The target is Integration host factor-like helix-two turn-helix domain-containing protein.

Target sequence: MSLKPLTDSERTLAREKATAARTVRAELKSRLKSGDITVGEVINGHSSEEAIGRLRVLDLLKALPGVGEKRAAGIMDAVGIASTRRVRGLGIHQRRALVEHLRHHSANSRP

Starting minibinder sequence: SLLEYASKQFDILYIQLKMLLKRLRKQLRGAGMSQATTNRILKRIEDGFDRVFDFVKEEIKKQ

Predicted structure:
Amino acid sequence: MSLKPLTDSERTLAREKATAARTVRAELKSRLKSGDITVGEVINGHSSEEAIGRLRVLDLLKALPGVGEKRAAGIMDAVGIASTRRVRGLGIHQRRALVEHLRHHSANSRP
Amino acid sequence: SLLEYASKQFDILYIQLKMLLKRLRKQLRGAGMSQATTNRILKRIEDGFDRVFDFVKEEIKKQ
Repeated sequence: MSLKPLTDSERTLAREKATAARTVRAELKSRLKSGDITVGEVINGHSSEEAIGRLRVLDLLKALPGVGEKRAAGIMDAVGIASTRRVRGLGIHQRRALVEHLRHHSANSRP
Repeated sequence: SLLEYASKQFDILYIQLKMLLKRLRKQLRGAGMSQATTNRILKRIEDGFDRVFDFVKEEIKKQ
């Protein structure tokens, strides 16, 4: 009945998953900075992936060129997204509103 | 650096916690706890850990 310790296999898997998640997030941030992917593509196409879904919306926005802590927080406030919100926790209306806000202020969406 | 190493270890700890919570869910369900009650308890635990995890990661960043 007691909760048993993780096995050595499970500990190895946890280490591998953690490394993979850090790699996925780093690659995502690099693509956001270069413009190879948009915020809309991330939140609508990849939010169910554990590494991306767990990412703070604030951290996602800060990966964009020219967007630091204050500007990212301002965007979230303007859209009505709580400062601690994760990508997976964005509702459909918040996703739409965020994408529209970024389109109006950065023109990084398709015409 | 030692702080970067600690941050990576904490990421592993998070994954390990999630694995243990999945096993706890199975044990609680097997012992007869309803799905609704099990979900409510585990969500509260996960939310609490997420807050602590974020606090620790932010404190490491400040160093």

All structures and effects described here come from comparing computed predictions, and none has been measured.

The first step makes two mutations in the binder's first helix, Y14K and I15Q. Tyr14 lies against the target's Arg54 and hydrogen bonds to it, while Ile15 rests on the target's Ala14, Lys17 and Ala18. Modelled with the target, this variant is seemingly a far weaker binder, so the starting sequence remains the working design. The variant cannot be placed reliably on the target. Repulsion between the new lysine and Arg54 is plausible, but either mutation could be responsible.

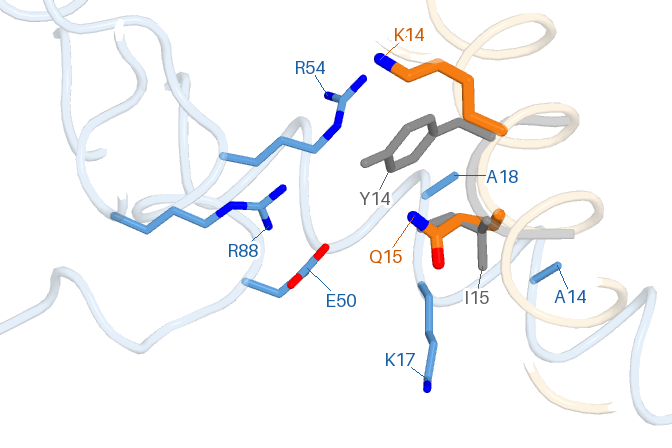
Y14K and I15Q overlaid on the earlier pose near target Ala14, Lys17, Ala18 and Arg54, with old side chains gray, new ones orange and target residues blue. Each close-up shows one of several predicted models, with close polar atoms joined by dashes; the description keeps to bonds found in a majority of the models.

K8Y replaces a first-helix lysine that leans on the target's Arg22. When it is introduced, the predicted complex is tighter, and K8Y joins the working design. Tyr8 keeps the Arg22 contact and adds a hydrogen bond to the target's Thr19. Removing a positive charge from beside an arginine may account for much of the benefit.

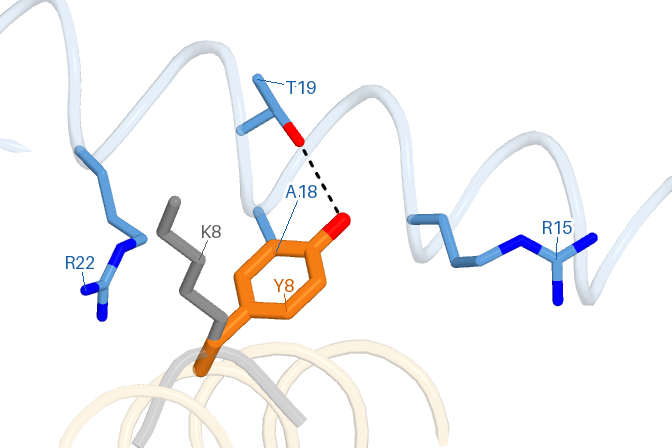
K8Y with target Arg15, Ala18, Thr19 and Arg22.

The next step pairs I15E with L20Y. Ile15 sits against Ala14, Lys17 and Ala18 of a target helix, and Leu20 against Leu3 and Leu6 of the target's N-terminal loop. In this variant the binder's predicted hold is stronger, and both mutations are carried forward. Glu15 keeps the same neighbors, though it lies near the like charge of the target's Glu50. Tyr20 retains the leucine contacts and hydrogen bonds to the target backbone at Lys4 and Leu6, while the binder's Gln27 loses its bond to target Ser2. Tyrosine may suit a loop offering both greasy side chains and exposed backbone, but neither mutation is tested alone.

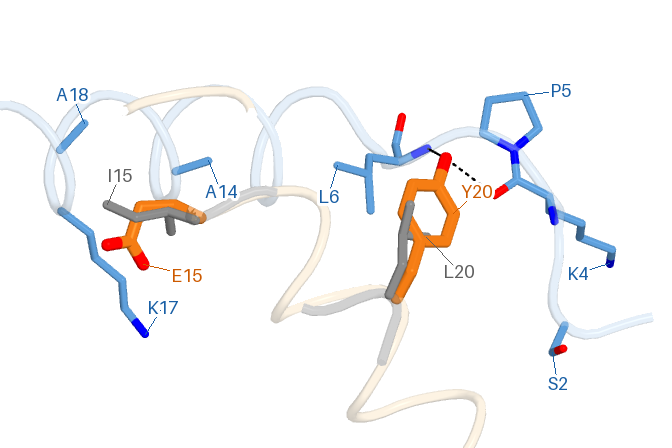
I15E and L20Y with target Lys4, Leu6, Ala14, Lys17 and Ala18.

E4T alters a glutamate near the binder's N-terminus that forms a salt bridge with the target's Arg22. The modelled variant seems no different as a binder and is set aside. Thr4 hardly reaches Arg22, suggesting that this bridge contributes little.

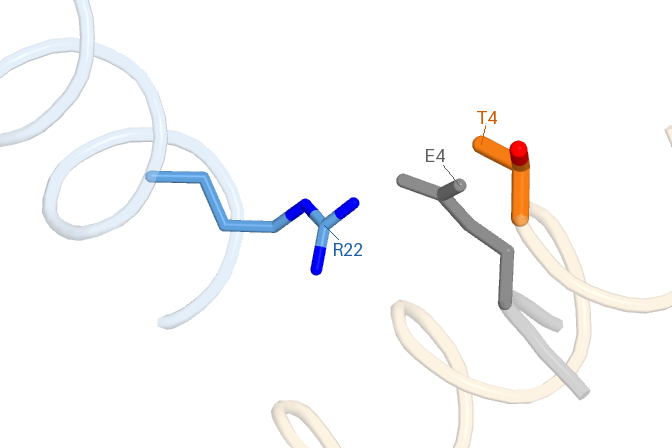
E4T beside target Arg22.

Y20W and R23V both face the target's N-terminal region. There, the binder's Tyr20 contacts Leu3, Leu6 and the loop backbone, while its Arg23 bonds to the Lys4 backbone and pairs with Glu10. When both mutations are introduced, the computed complex is weaker, and the working design stands. Trp20 touches only Leu3, and Val23 makes no lasting contact. Losing the hydrogen bonds to the loop is a likely cause, though the blame cannot be divided.

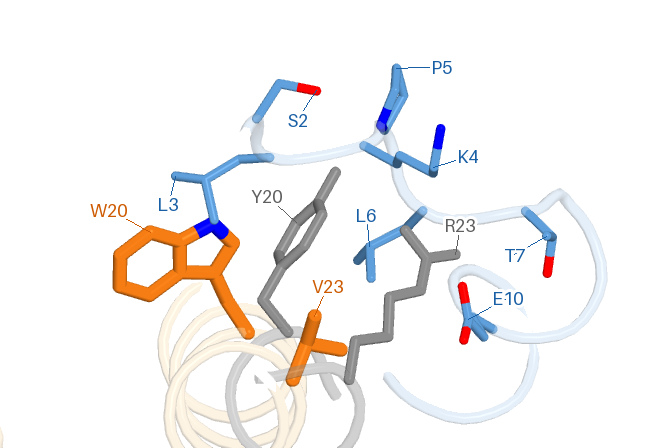
Y20W and R23V with target Leu3, Lys4, Leu6 and Glu10.

Q16D changes a first-helix glutamine that rests against the target's Leu6. In this variant the predicted hold is far weaker, so Gln16 stays. Asp16 still touches Leu6 and gains a salt bridge to the target's Arg11, and further contacts appear elsewhere. These contacts do not explain the loss, although partly burying a charge beside a leucine could be costly.

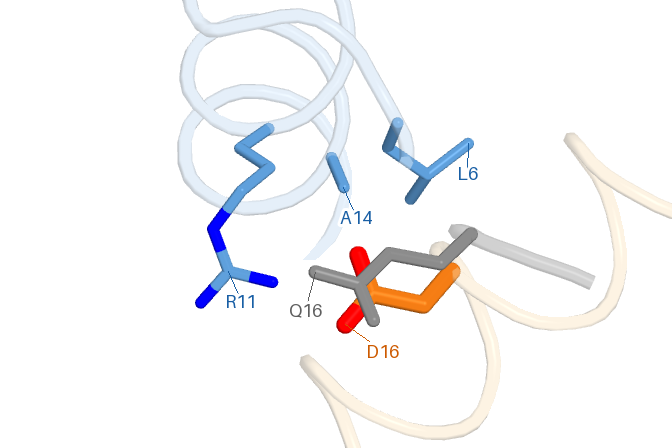
Q16D with target Leu6, Arg11 and Ala14.

Y20K comes together with E58D, in the binder's second helix. Tyr20 engages the target's Leu3, Lys4 and Leu6, and Glu58 pairs with its Arg56. Modelled in the complex, the variant appears to bind about equally well and is not adopted. Lys20 keeps the Leu6 contact and the Lys4 backbone bond, and Asp58 preserves the salt bridge. A long side chain with a hydrogen-bonding tip may be enough at position 20.

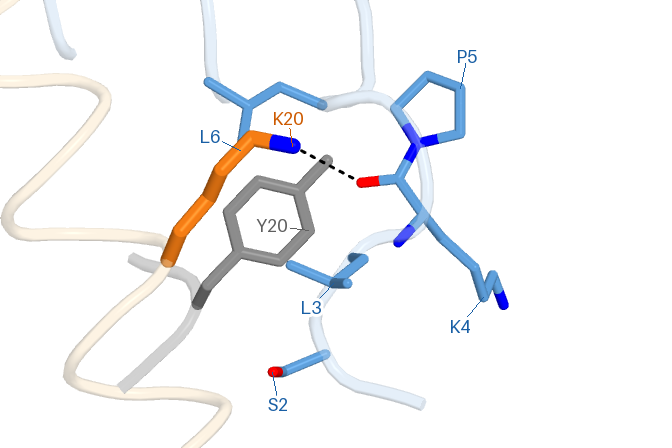
Y20K along the target loop from Ser2 to Leu6.

I12W and M19Y enlarge two first-helix side chains. Ile12 touches the target's Arg15, and Met19 nestles among its Leu6, Glu10, Leu13 and Ala14. With these mutations the predicted complex is far weaker, and neither is kept. No dependable binding arrangement emerges. The rings may be too bulky for a close fit, but either or both could be at fault.

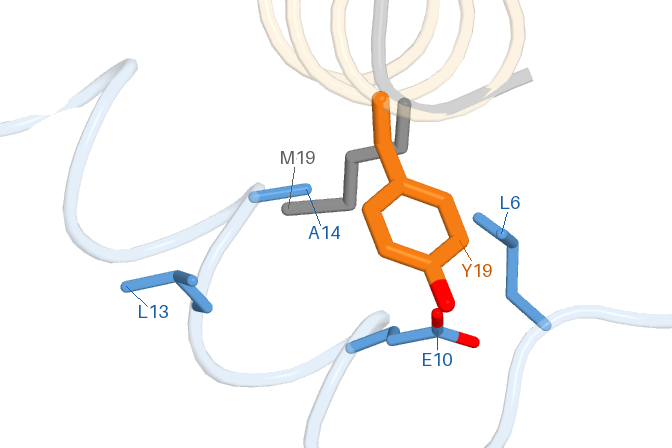
M19Y overlaid on the earlier pose, with target Leu6, Glu10, Leu13 and Ala14.

The following step combines Y8F and D54L. Tyr8 contacts the target's Arg22 and hydrogen bonds to its Thr19, while Asp54 pairs with its Arg86. The binder's computed hold is essentially unchanged, and so the working design stays. Phe8 lies against target Ala18 and Arg22, and Leu54 against target Arg56. Neither the Thr19 bond nor this salt bridge looks essential, though the new contacts may compensate.

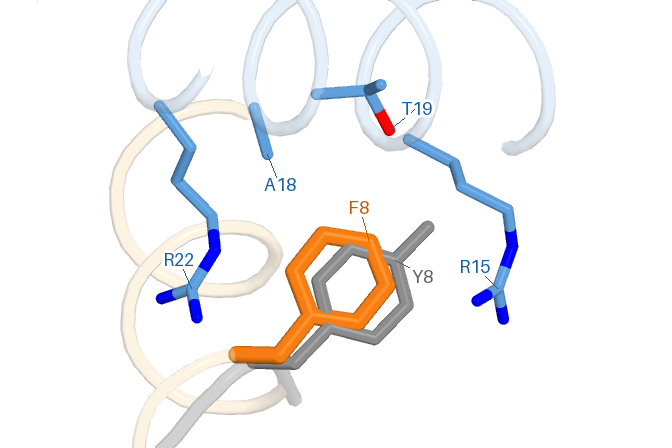
Y8F with target Arg15, Ala18, Thr19 and Arg22.

M19N alone replaces the methionine seated among the target's Leu6, Glu10, Leu13 and Ala14. The modelled variant is seemingly a much weaker binder, so Met19 is retained. Its position on the target is too uncertain to read contacts from. Short, polar asparagine probably cannot fill this largely hydrophobic site, and a need for a snug nonpolar fit would also agree with the earlier variant containing M19Y.

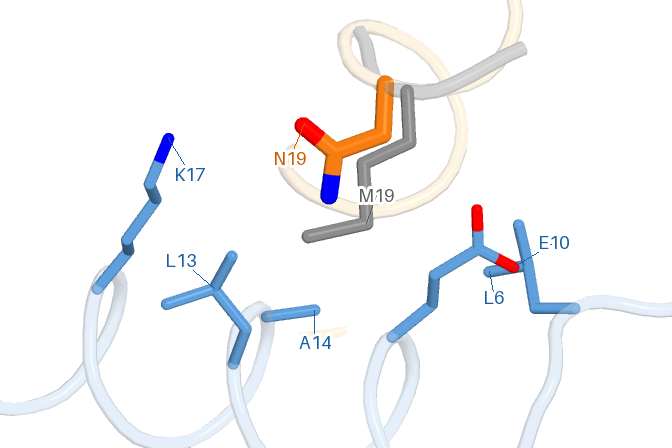
M19N overlaid on the earlier pose, with target Leu6, Glu10, Leu13, Ala14 and Lys17.

Y14G removes the binder ring that lies against the target's Arg54. When it is introduced, predicted binding is about the same, and Tyr14 stays. Gly14 has no persistent partner, but the binder's Ser7 now bonds to target Arg22 and its Glu46 pairs with Arg54. The ring appears dispensable, so its removal alone is unlikely to explain the first step.

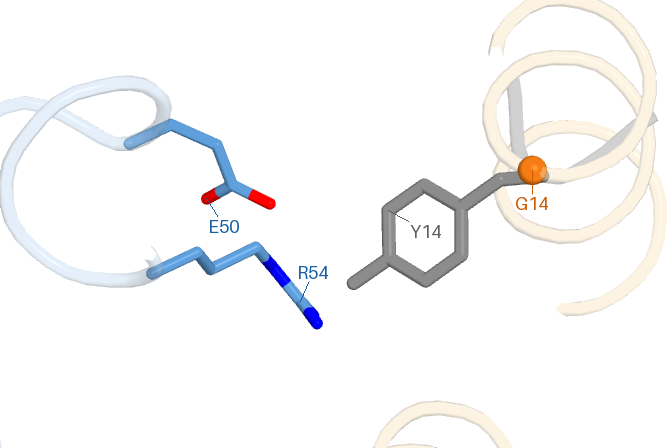
Y14G with target Glu50 and Arg54.

E4R reverses the charge of the glutamate paired with the target's Arg22. In this variant the predicted hold is little changed, and the mutation is dropped. Arg4 only grazes Arg22, while the binder's Ser7 gains a hydrogen bond to it. A side chain this near the helix end probably has room to avoid repulsion.

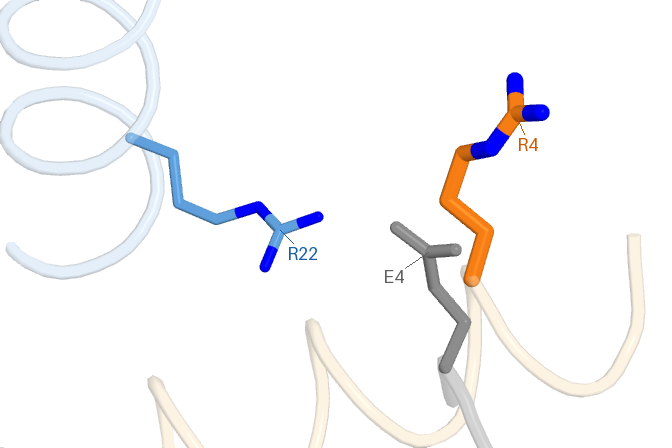
E4R beside target Arg22.

R23Q and F53E alter one residue in each helix. Arg23 bonds to the target's Lys4 backbone and pairs with its Glu10, whereas Phe53 only brushes its Arg54. Modelled with the target, the variant is seemingly a far stronger binder, and it becomes the working design. Gln23 keeps the backbone bond and settles against target Leu3 and Lys4, while Glu53 forms salt bridges with target Arg54 and Arg86. The binder's Tyr14 gains contacts with target Glu50 and Arg88, though its Tyr20 loses the Lys4 bond. A closer fit to the loop and better charge matching could each help, and their shares are unresolved.

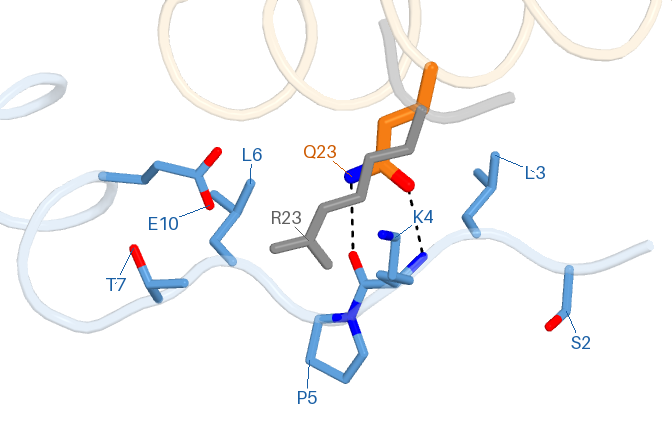
R23Q with target Leu3, Lys4, Leu6 and Glu10.

E46Y replaces a second-helix glutamate that pairs with the target's Arg88 but also lies near its Glu50. With this mutation the computed complex is about as tight as before, and Glu46 stays. Tyr46 finds no stable contact, so losing an attraction and a repulsion together may roughly cancel.

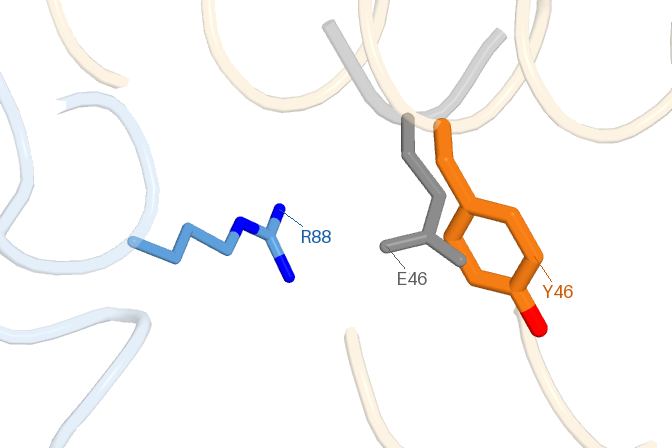
E46Y beside target Arg88.

D54H changes an aspartate that now bridges the target's Arg56 and Arg86 and touches its Thr84. The binder's predicted hold is much the same, and the mutation is not kept. His54 retains only the Thr84 contact. Neighboring acidic residues on the binder may make the lost bridges redundant.

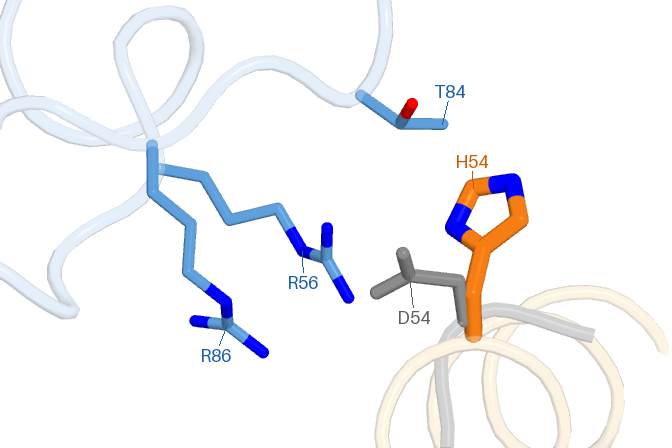
D54H with target Arg56, Thr84 and Arg86.

Y8H is tried with K57V. Tyr8 rests on the target's Arg22, and Lys57 scarcely meets its Arg56. The modelled variant seems no different as a binder, leaving the working design in place. His8 keeps the Arg22 contact and Val57 remains marginal, suggesting that neither position demands one particular side chain.

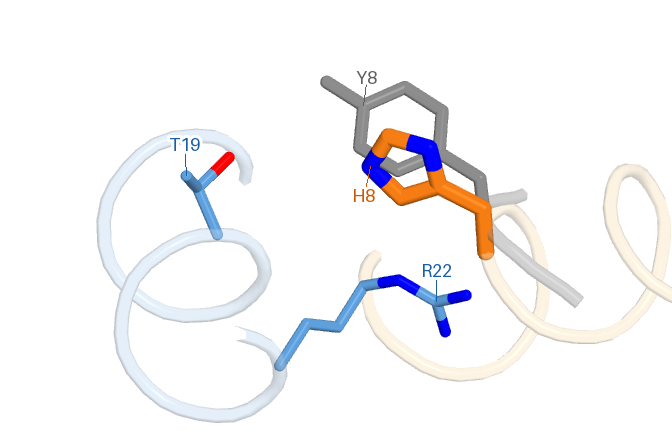
Y8H with target Thr19 and Arg22.

Y8Q and E53R replace the tyrosine against the target's Arg22 and the glutamate bridging its Arg54 and Arg86. When both are introduced, predicted binding hardly shifts, and neither is adopted. Gln8 still touches Arg22. Arg53 sits near the like charges of Arg54 and Arg86 but bonds to the Arg54 backbone, and the binder's Asp47 picks up target Arg88. Tolerance of this reversal hints that R23Q mattered more than F53E in their shared gain, though the rearranged contacts and Y8Q leave that uncertain.

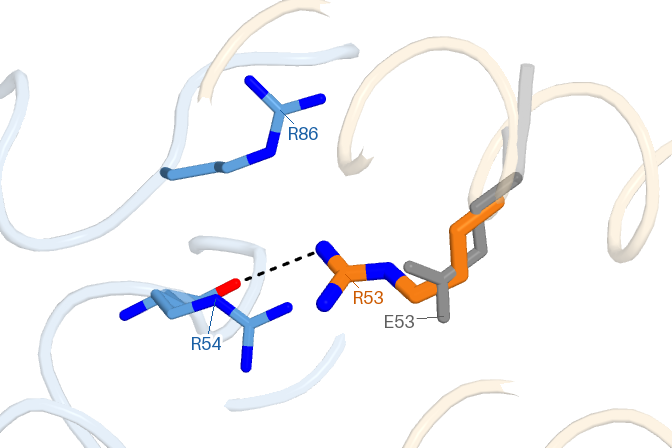
E53R with target Arg54 and Arg86.

Q27R is paired with E46K. Gln27 touches the target's Met1 and bonds to its Ser2 backbone, while Glu46 lies near its Glu50 and pairs with its Arg88. In this variant the expected hold is about unchanged, and the working design stands. Arg27 keeps only the Met1 contact, and Lys46 has no consistent partner. Both positions appear peripheral.

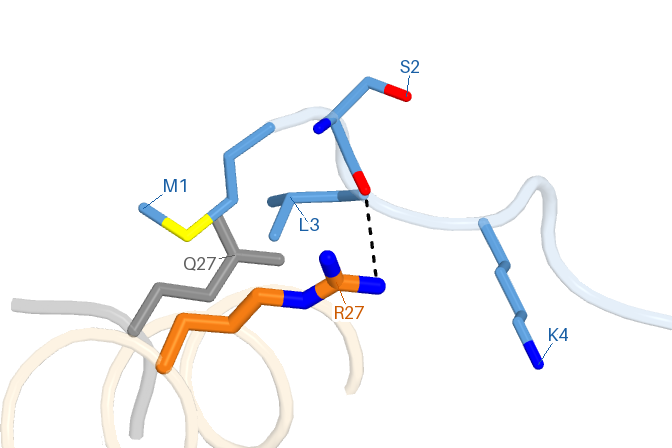
Q27R with target Met1, Ser2, Leu3 and Lys4.

E4D and D54Y change the glutamate paired with the target's Arg22 and the aspartate contacting its Arg56, Thr84 and Arg86. Modelled in the complex, this variant seemingly binds no differently and is set aside. Asp4 has little contact with Arg22, and Tyr54 rests on Thr84 without the salt bridges. As before, these charge pairs look dispensable.

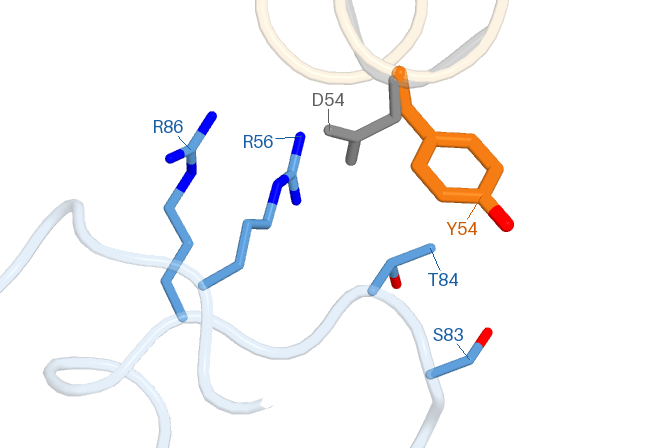
D54Y with target Arg56, Ser83, Thr84 and Arg86.

The best design overall carries K8Y, I15E, L20Y, R23Q and F53E, and is predicted to bind far more strongly than the starting sequence, with a confidently modelled interface.

Its sequence is: SLLEYASYQFDILYEQLKMYLKQLRKQLRGAGMSQATTNRILKRIEDGFDRVEDFVKEEIKKQ

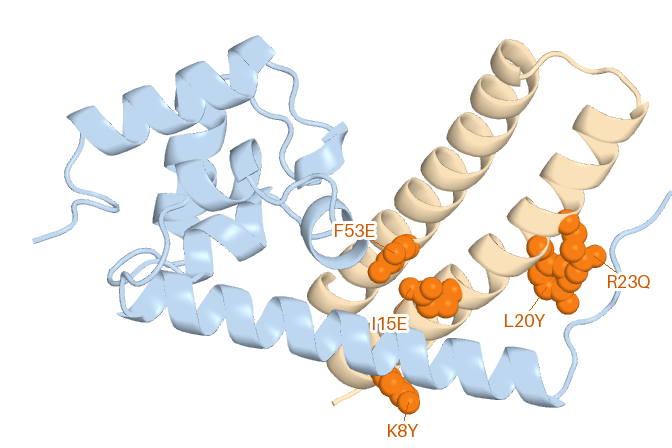
The whole final complex, with the target pale blue, the binder pale orange and side chains that differ from the start as orange spheres.

Against this target, the predictions favor a first helix fitted closely to the N-terminal loop and the helix that follows it. The clearest preferences are for a flexible, nonpolar methionine at binder position 19 and a neutral glutamine at 16, both touching the target's Leu6. Binder positions 20 and 23 favor side chains that can hydrogen bond to the loop backbone, with tyrosine and glutamine in the best design. Position 8 accepts several uncharged residues against the target's Arg22, and position 15 accommodates glutamate. Acidic residues at 46, 50, 53, 54 and 58 on the second helix complement the target's Arg54, Arg56, Arg86 and Arg88, although none of the salt bridges removed there appears essential.

The predictions argue against asparagine at binder position 19, aspartate at 16 and lysine at 8. They also disfavor three combinations whose members are not tested separately: bulky rings at 12 and 19, tryptophan at 20 with valine at 23, and lysine at 14 with glutamine at 15.